# Nanobody mutations against a TRM5/TYW2-type methyltransferase

The target was a SAM-dependent methyltransferase TRM5/TYW2-type domain-containing protein from unclassified Candidatus Bathyarchaeota.

Target sequence: MQENVRLNRVYGKVIPILGDAKDVIEKRLCHVADRVLMPLPEKAFEYLPYALLTLKKAGGWIHYYDFEHAKKNENPIEKVKLKVAEKLGSLGTAFEIPYGSVVRTTGPNWYQIVLDIKTKF

Starting nanobody, numbered sequentially along the chain: QVQLVESGGGLVQAGASLRLSCAASGSIGNPLDYYMGWYRQAPGKQRELVAAIAAVYDITNYADSVKGRFTISRDRAKNMVYLQMNSLKPEDTAVYYCNFQEWIGEKKYDSWGQGTQVTVSS

Predicted starting complex, target first:
């Protein structure tokens, strides 16, 4: 508890996107966050435009979780990076993805992936 | 399922200005989930990007041949995009197409208008 409060103060304002938040973000949370957490893999790709809207205009970080299928000859981290990069590019933001990893396996050939996305508007 | 209606084309002399408009209607999602742009196609040439405006922050991208002369803008509330074309040249003669792109799930979908003719005479 106390460690998380201190980390939040160091990293600035952190906004978690936890579902049915599109209207609230558009009306009340525009450009307020230094970091956006997207901890629900099933919502993360859909909410990427809303994560961008929530970040301050100078930019910030998106911590993006997803599920991905990958065969033996495929890299699940790279598959997620490619689809996320395509969408972020079409949304018109400058970004980089300096870090990605497998959090866990969730079934045969299924992976939970995390990406750390750094944006600059 | 998205319908695009372009307007504002015509025949003008070199040096003149035109303003193109494009209205999107139909089953349209949140304005943050799509973008609009303009492409053009001259006779015997491939369709090329003229200008695009991004979904979230209205960041613009222009073809080199039109930079400084053309300006793209949008009205998010009306799902409209505009192309102000100044200092028109005969080389700008083409059919201009409005483009609408949206994400449905993990797929990107393109919609195109029927086009509007711009003819620039010397």
């Amino acid at each position: 508890m106390q460690e998380n409060v201190r980390l939040n103060r160091v990293y600035g304002k952190v906004i978690p996107i936890l579902g049915d938040a599109k209207d609230v973000i558009e009306k009340r949370l525009c450009h307020v966050a230094d970091r956006v957490l997207m901890p629900l893999p099933e919502k993360a790709f859909e909410y990427l435009p809303y994560a961008l809207l929530t970040l301050k205009k100078a930019g910030g970080w998106i911590h993006y979780y997803d599920f991905e299928h990958a065969k033996k000859n495929e890299n699940p981290i790279e598959k997620v990076k490619l689809k996320v990069a395509e969408k972020l590019g079409s949304l018109g933001t400058a970004f980089e993805i300096p870090y990605g990893s497998v959090v866990r396996t969730t079934g045969p050939n299924w992976y939970q992936i995390v990406l750390d996305i750094k944006t600059k508007f | 399922q998205v319908q695009l209606v372009e307007s504002g084309g015509g025949l003008v002399q070199a040096g003149a200005s035109l303003r193109l408009s494009c209205a999107a209607s139909g089953s349209i999602g949140n304005p943050l989930d799509y973008y609009m742009g303009w492409y053009r196609q001259a006779p015997g040439k491939q369709r090329e990007l003229v200008a695009a405006i991004a979904a979230v922050y209205d960041i613009t991208n222009y073809a080199d041949s039109v930079k400084g002369r053309f300006t793209i803008s949008r009205d998010r509330a009306k799902n409209m995009v505009y192309l102000q074309m100044n200092s028109l040249k005969p080389e700008d003669t083409a059919v201009y197409y409005c483009n609408f792109q949206e994400w449905i799930g993990e797929k990107k979908y393109d919609s195109w208008g029927q086009g509007t003719q711009v003819t620039v005479s010397s």

Every structure, gain, loss and neutral effect described here was a computational estimate, not a measurement.

## CDR2 and its neighbours

Step 1 examined V56→L in the binder's CDR2, where valine rested against P49 and L52 of a target helix. Predicted binding was diminished, and the starting design remained the running best. The mutant could not be placed reliably on the target, perhaps because leucine was too large for the spot.

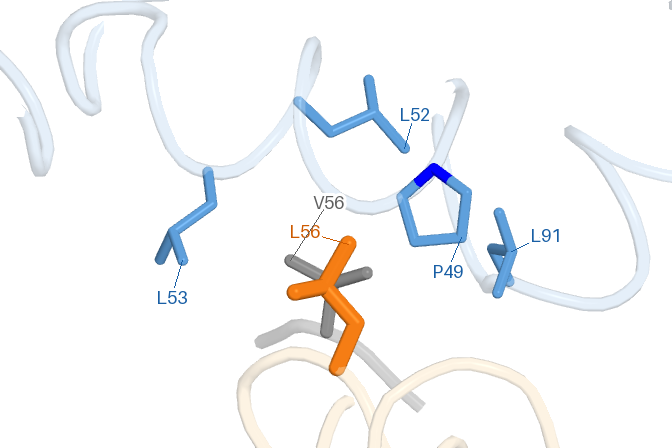
V56→L near target P49, L52, L53 and L91, with the old side chain in gray, the new one in orange and target residues in blue. Here and below, any dashes link polar atoms that lie close in one sampled model; some don't hold up in repeat predictions, and the text doesn't count them.

Step 2 tried Y57→R + Q101→V. In CDR2, Y57 lay against target H31 and F121 and hydrogen-bonded to the backbone of L52, while Q101 in CDR3 had no lasting contact. The modelled interface was plausibly more stable, and both mutations were carried forward. R57 hydrogen-bonded to target H31 and the backbone of L52, L55 and K57, and leaned on L53 and F121. Arginine's several hydrogen-bond donors probably suited the carbonyls where this helix gives way to a loop. V101 stayed off the target, but the two mutations' contributions were not separated.

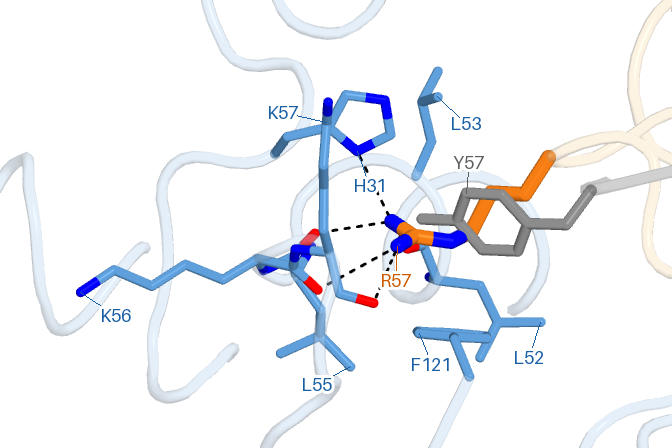
Y57→R with target H31, L52, L53, L55, K57 and F121.

Step 3 made Y35→R in CDR1, where tyrosine lay against target S90. The mutant looked like an improvement in the predictions and became the running best. R35 hydrogen-bonded to the backbone of S90, near the end of another helix. Carbonyls at a helix end often lack partners, which may explain the preference for a long donor over a ring.

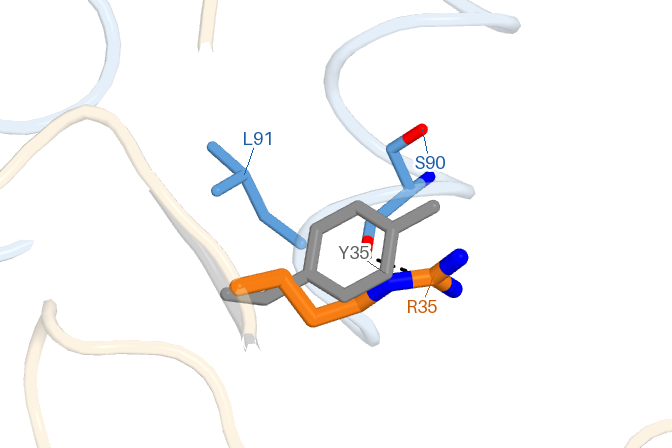
Y35→R beside target S90 and L91.

## Polar contacts across the three loops

Step 4 combined N30→S + R57→Y + E106→Y. N30 in CDR1 touched and hydrogen-bonded to target Y50, and R57 held target H31 and the backbone from L52 into the loop. E106 in CDR3 lay against target F45 and formed a salt bridge with K83, close to the like-charged D66. Against the running best, predicted binding was far weaker, and the set was dropped. No dependable complex emerged. Disturbing polar contacts in all three loops may have been too much, though no single mutation could be blamed.

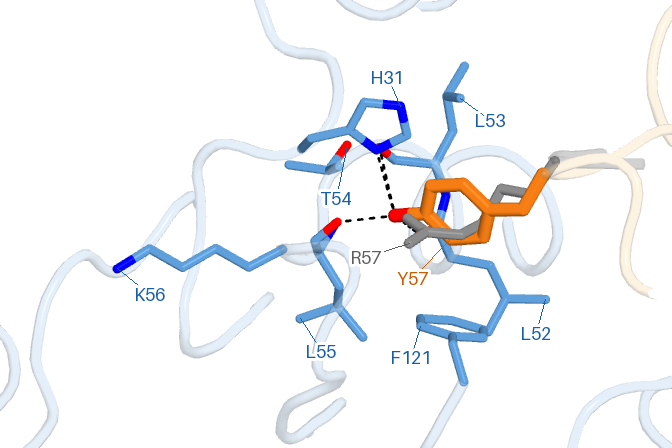
R57→Y with target H31, L52, L53, L55, K56 and F121.

Step 5 examined N30→G + R57→K + E106→Q, replacing the same partners of target Y50, H31 and K83. Computed binding was diminished, so none was kept. G30 lost Y50, and Q106 still touched target F45 and K83 but without a salt bridge. The binder's lysine kept hydrogen bonds to the backbone of target L52 and L55, but lost those to H31 and the backbone of K56 and K57. Elsewhere, binder W103 gained contact with S90 and binder D33 left P49. The lost polar bonds probably mattered, in unknown proportions.

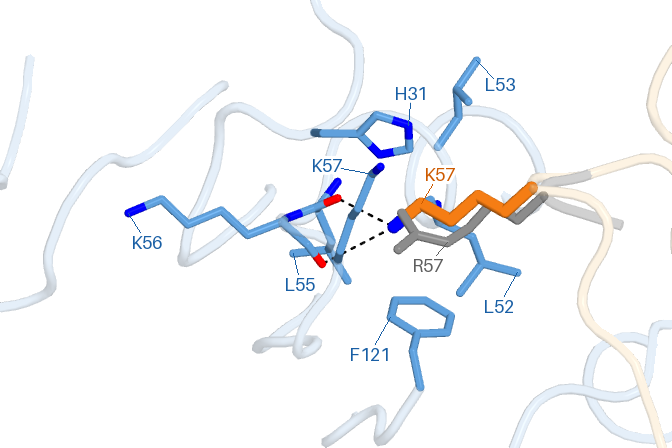
R57→K with target H31, L52, L55, K56, K57 and F121.

## The hydrophobic patch around P49 and L53

Step 6 revisited V56→L on the current running best, where valine nestled among target P49, L52, L53 and L91. The predicted interface was plausibly less stable, and valine stayed. Leucine kept P49, L52 and L53 but lost L91, while binder R57 lost its contact with L53 and its bond to the backbone of target K57. The extra bulk seemed to nudge the neighbouring arginine out of position.

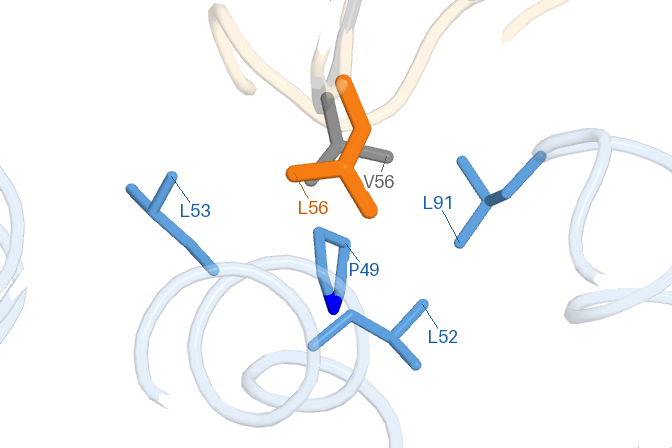
V56→L among target P49, L52, L53 and L91.

Step 7 paired L32→M + R57→L. L32 in CDR1 rested on target Y50, and R57 made its hydrogen bonds to target H31 and the nearby backbone. In the predictions this mutant looked like a large step backward, and it was discarded. It had no trustworthy binding mode. A leucine side chain cannot donate hydrogen bonds, which was a likely cause, although methionine was never tested alone.

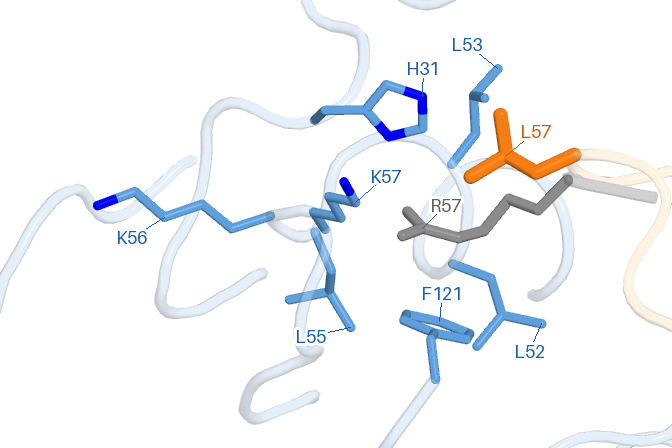
R57→L, overlaid on the earlier design's pose, with target H31, L52, L55, K56, K57 and F121.

Step 8 tried L32→I, again changing the residue against target Y50. Its predicted binding was about equivalent to that of the running best, which kept leucine. Isoleucine touched both P49 and Y50. This surface apparently accepted either isomer, and the added contact brought no clear benefit.

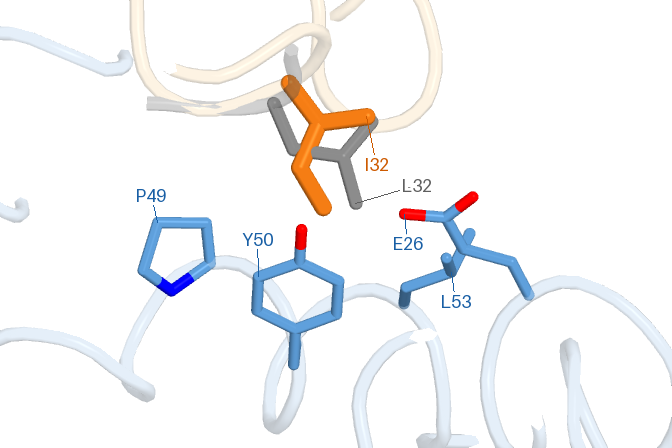
L32→I near target E26, P49, Y50 and L53.

## CDR1 beside K22 and Y50

Step 9 examined N30→D, where asparagine touched and hydrogen-bonded to target Y50. Predicted binding was enhanced, and the mutant became the running best. Aspartate kept both interactions and added a salt bridge to target K22, while binder L32 gained contact with L53. Nearly the same shape with a negative charge evidently suited the site, the attraction to K22 presumably outweighing repulsion from nearby target E46.

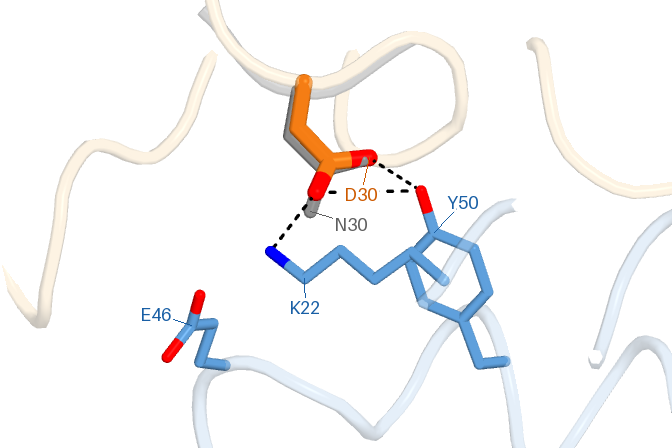
N30→D with target K22, E46 and Y50.

Step 10 tried D30→S + D33→W in CDR1. D30 engaged target K22 and Y50, while D33 touched target P49 and formed a salt bridge with K87. The computed interface was plausibly far less stable, so both aspartates stayed. No convincing arrangement was found for the complex. Removing both acidic partners of the target's lysines, or forcing in a bulky indole, could have been responsible.

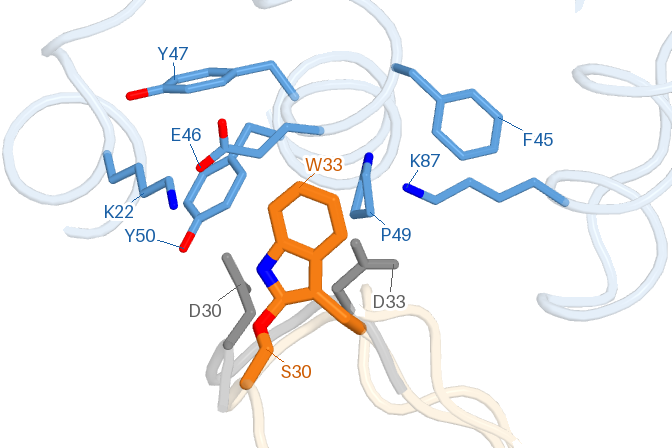
D30→S + D33→W with target K22, F45, E46, P49, Y50 and K87.

## CDR3 beside F45

Step 11 made G105→L in CDR3, where glycine only grazed target F45. The mutant looked like a wash in the predictions and was not adopted. Leucine found no persistent partner, so its hydrophobic surface probably went unused.

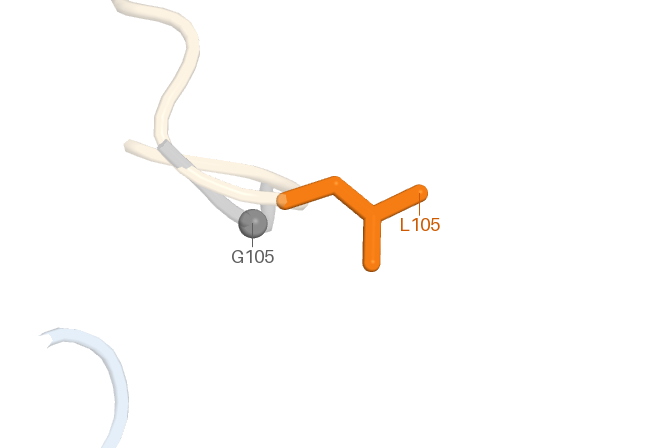
G105→L, with no target residue close enough to be drawn.

Step 12 combined Y34→L + W103→I. Y34 in CDR1 just brushed target L91, whereas W103 in CDR3 spread across target F45, K87, S90 and L91. Relative to the running best, expected binding was much weaker, and the pair was rejected. The mutant's placement was uncertain. Isoleucine probably could not span two helices as the broad indole did, but Y34 might also have supported the binder's own loops.

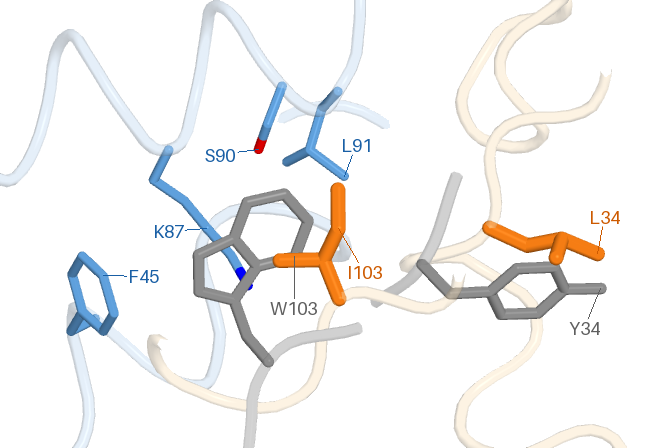
Y34→L + W103→I with target F45, K87, S90 and L91.

## The helix end at L52 and the adjoining CDR1 site

Step 13 examined V56→I, where valine touched target P49, L52 and L53. Modelled binding was greatly diminished, and valine was retained. Isoleucine lost L52, binder L32 and R57 both lost L53, and R57 no longer bonded to the backbone of target K57. As with leucine, one extra carbon seemed enough to unseat neighbouring residues, suggesting a tight size limit.

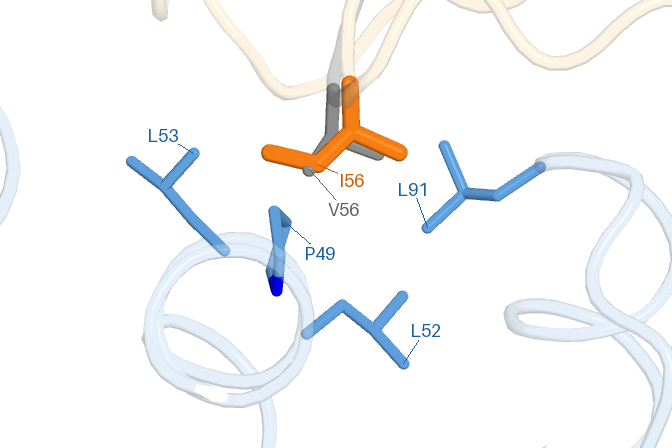
V56→I among target P49, L52, L53 and L91.

Step 14 tried R57→I alone. Arginine touched target L53 and F121 and hydrogen-bonded to H31 and the backbone of L52, L55, K56 and K57. The predicted interface was plausibly much less stable, and arginine stayed. Isoleucine lay against L52, L53 and F121 but made none of the hydrogen bonds, while binder L32 lost L53 and binder V56 lost L52. Hydrophobic contact apparently could not replace the guanidinium group, consistent with the other substitutions of this arginine.

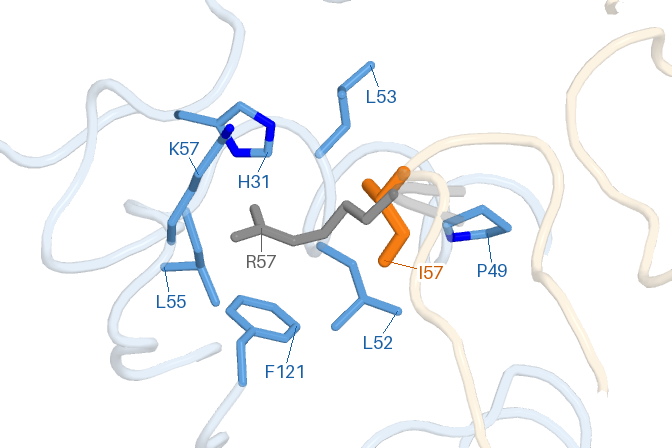
R57→I with target H31, L52, L53, L55, K57 and F121.

Step 15 isolated D30→S, changing the partner of target K22 and Y50. By prediction the mutant looked like a step backward, and it was set aside. Serine only skimmed Y50, with neither the hydrogen bond nor the salt bridge, and binder L32 lost L53. It probably lacked both the reach and the charge. The decline was smaller than in step 10, suggesting that D33→W had added a cost there.

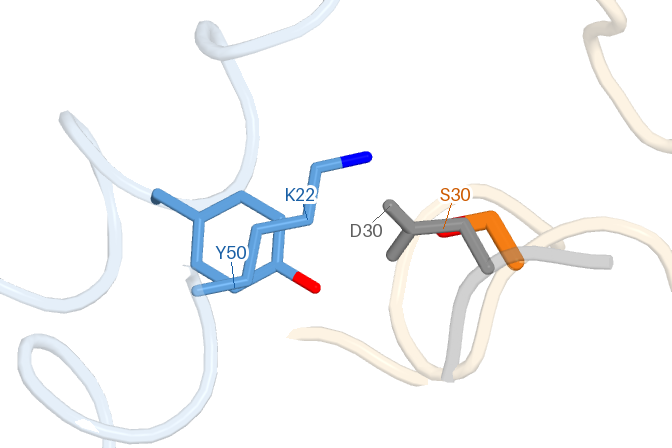
D30→S beside target K22 and Y50.

## The flanks at D66 and G92

Step 16 combined G29→P + E106→R + K108→R. G29 in CDR1 had no regular contact. In CDR3, E106 touched target F45 and paired with K83 near the acidic D66, while K108 formed a salt bridge with target E86. Predicted binding was stronger than that of the running best, and all three were carried forward.

R106 still lay against F45 and K83 but now paired with D66 on a target strand, at the price of like charge near K83. R108 traded the E86 bridge for a hydrogen bond to target S90. Binder R35 regained its bond to the S90 backbone, and binder R57 its close contact with H31. P29 stayed off the target, though it may have stiffened CDR1. The D66 pairing was a plausible contributor, but none of these mutations was tested alone.

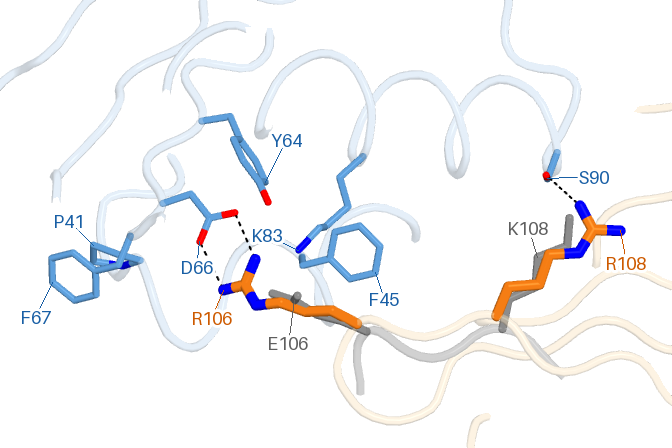
E106→R + K108→R with target F45, Y64, D66, K83 and S90.

Step 17 examined I59→L in CDR2, where isoleucine lay against target G92 and F121. Computed binding was essentially unaffected, and isoleucine was kept. Leucine added contact with target L91, while binder R57 lost its close contact with H31, so the changes may have offset each other.

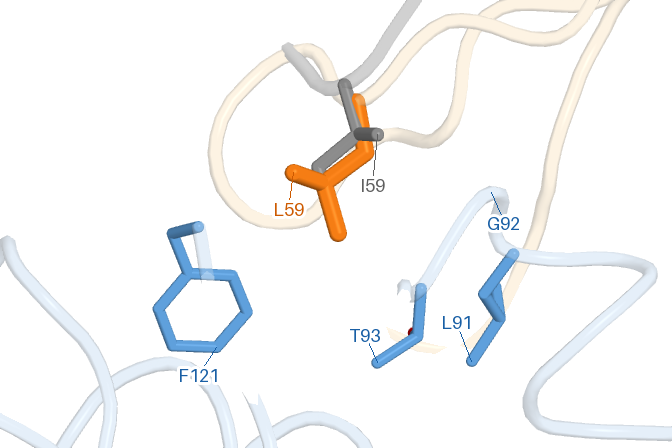
I59→L with target L91, G92, T93 and F121.

## What the predictions favored

The best design overall came from step 16. It carried G29→P + N30→D + Y35→R + Y57→R + Q101→V + E106→R + K108→R, and was predicted to bind far better than the start, with a confidently modelled interface.

Final sequence: QVQLVESGGGLVQAGASLRLSCAASGSIPDPLDYRMGWYRQAPGKQRELVAAIAAVRDITNYADSVKGRFTISRDRAKNMVYLQMNSLKPEDTAVYYCNFVEWIGRKRYDSWGQGTQVTVSS

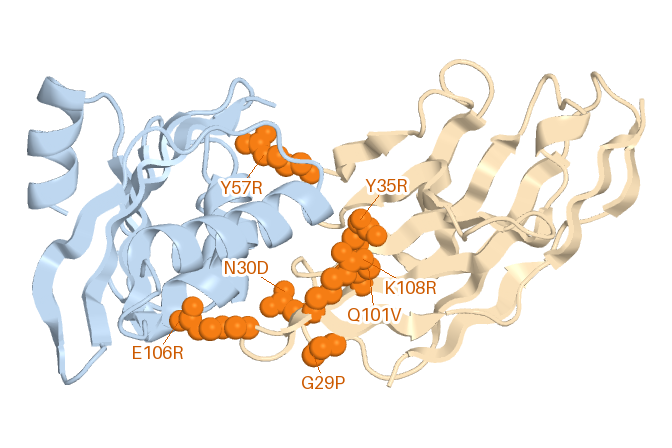
The final complex, with the target in pale blue, the binder in pale orange and side chains that differ from the start as orange spheres.

The predictions favored a closely fitted hydrophobic core surrounded by well-placed polar groups. In the binder's core, valine at 56 suited target P49, L52 and L53, and W103 covered target F45, K87, S90 and L91, although it was never replaced alone. Binder positions 32 and 59 accepted either leucine or isoleucine.

Around that core, the models favored arginine at binder position 57 for target H31 and the backbone following L52, and arginine at 35 for the backbone of target S90. They preferred aspartate at 30 for target K22 and Y50, while D33 remained paired with target K87. Arginines at 106 and 108, facing target D66 and S90, were supported only as part of a group.

The predictions argued against enlarging binder V56, making position 57 purely hydrophobic, or shortening D30 to serine. Combinations that replaced D33 or W103 also fared poorly, and hydrophobic bulk at 105, where it found no target partner, offered no predicted gain.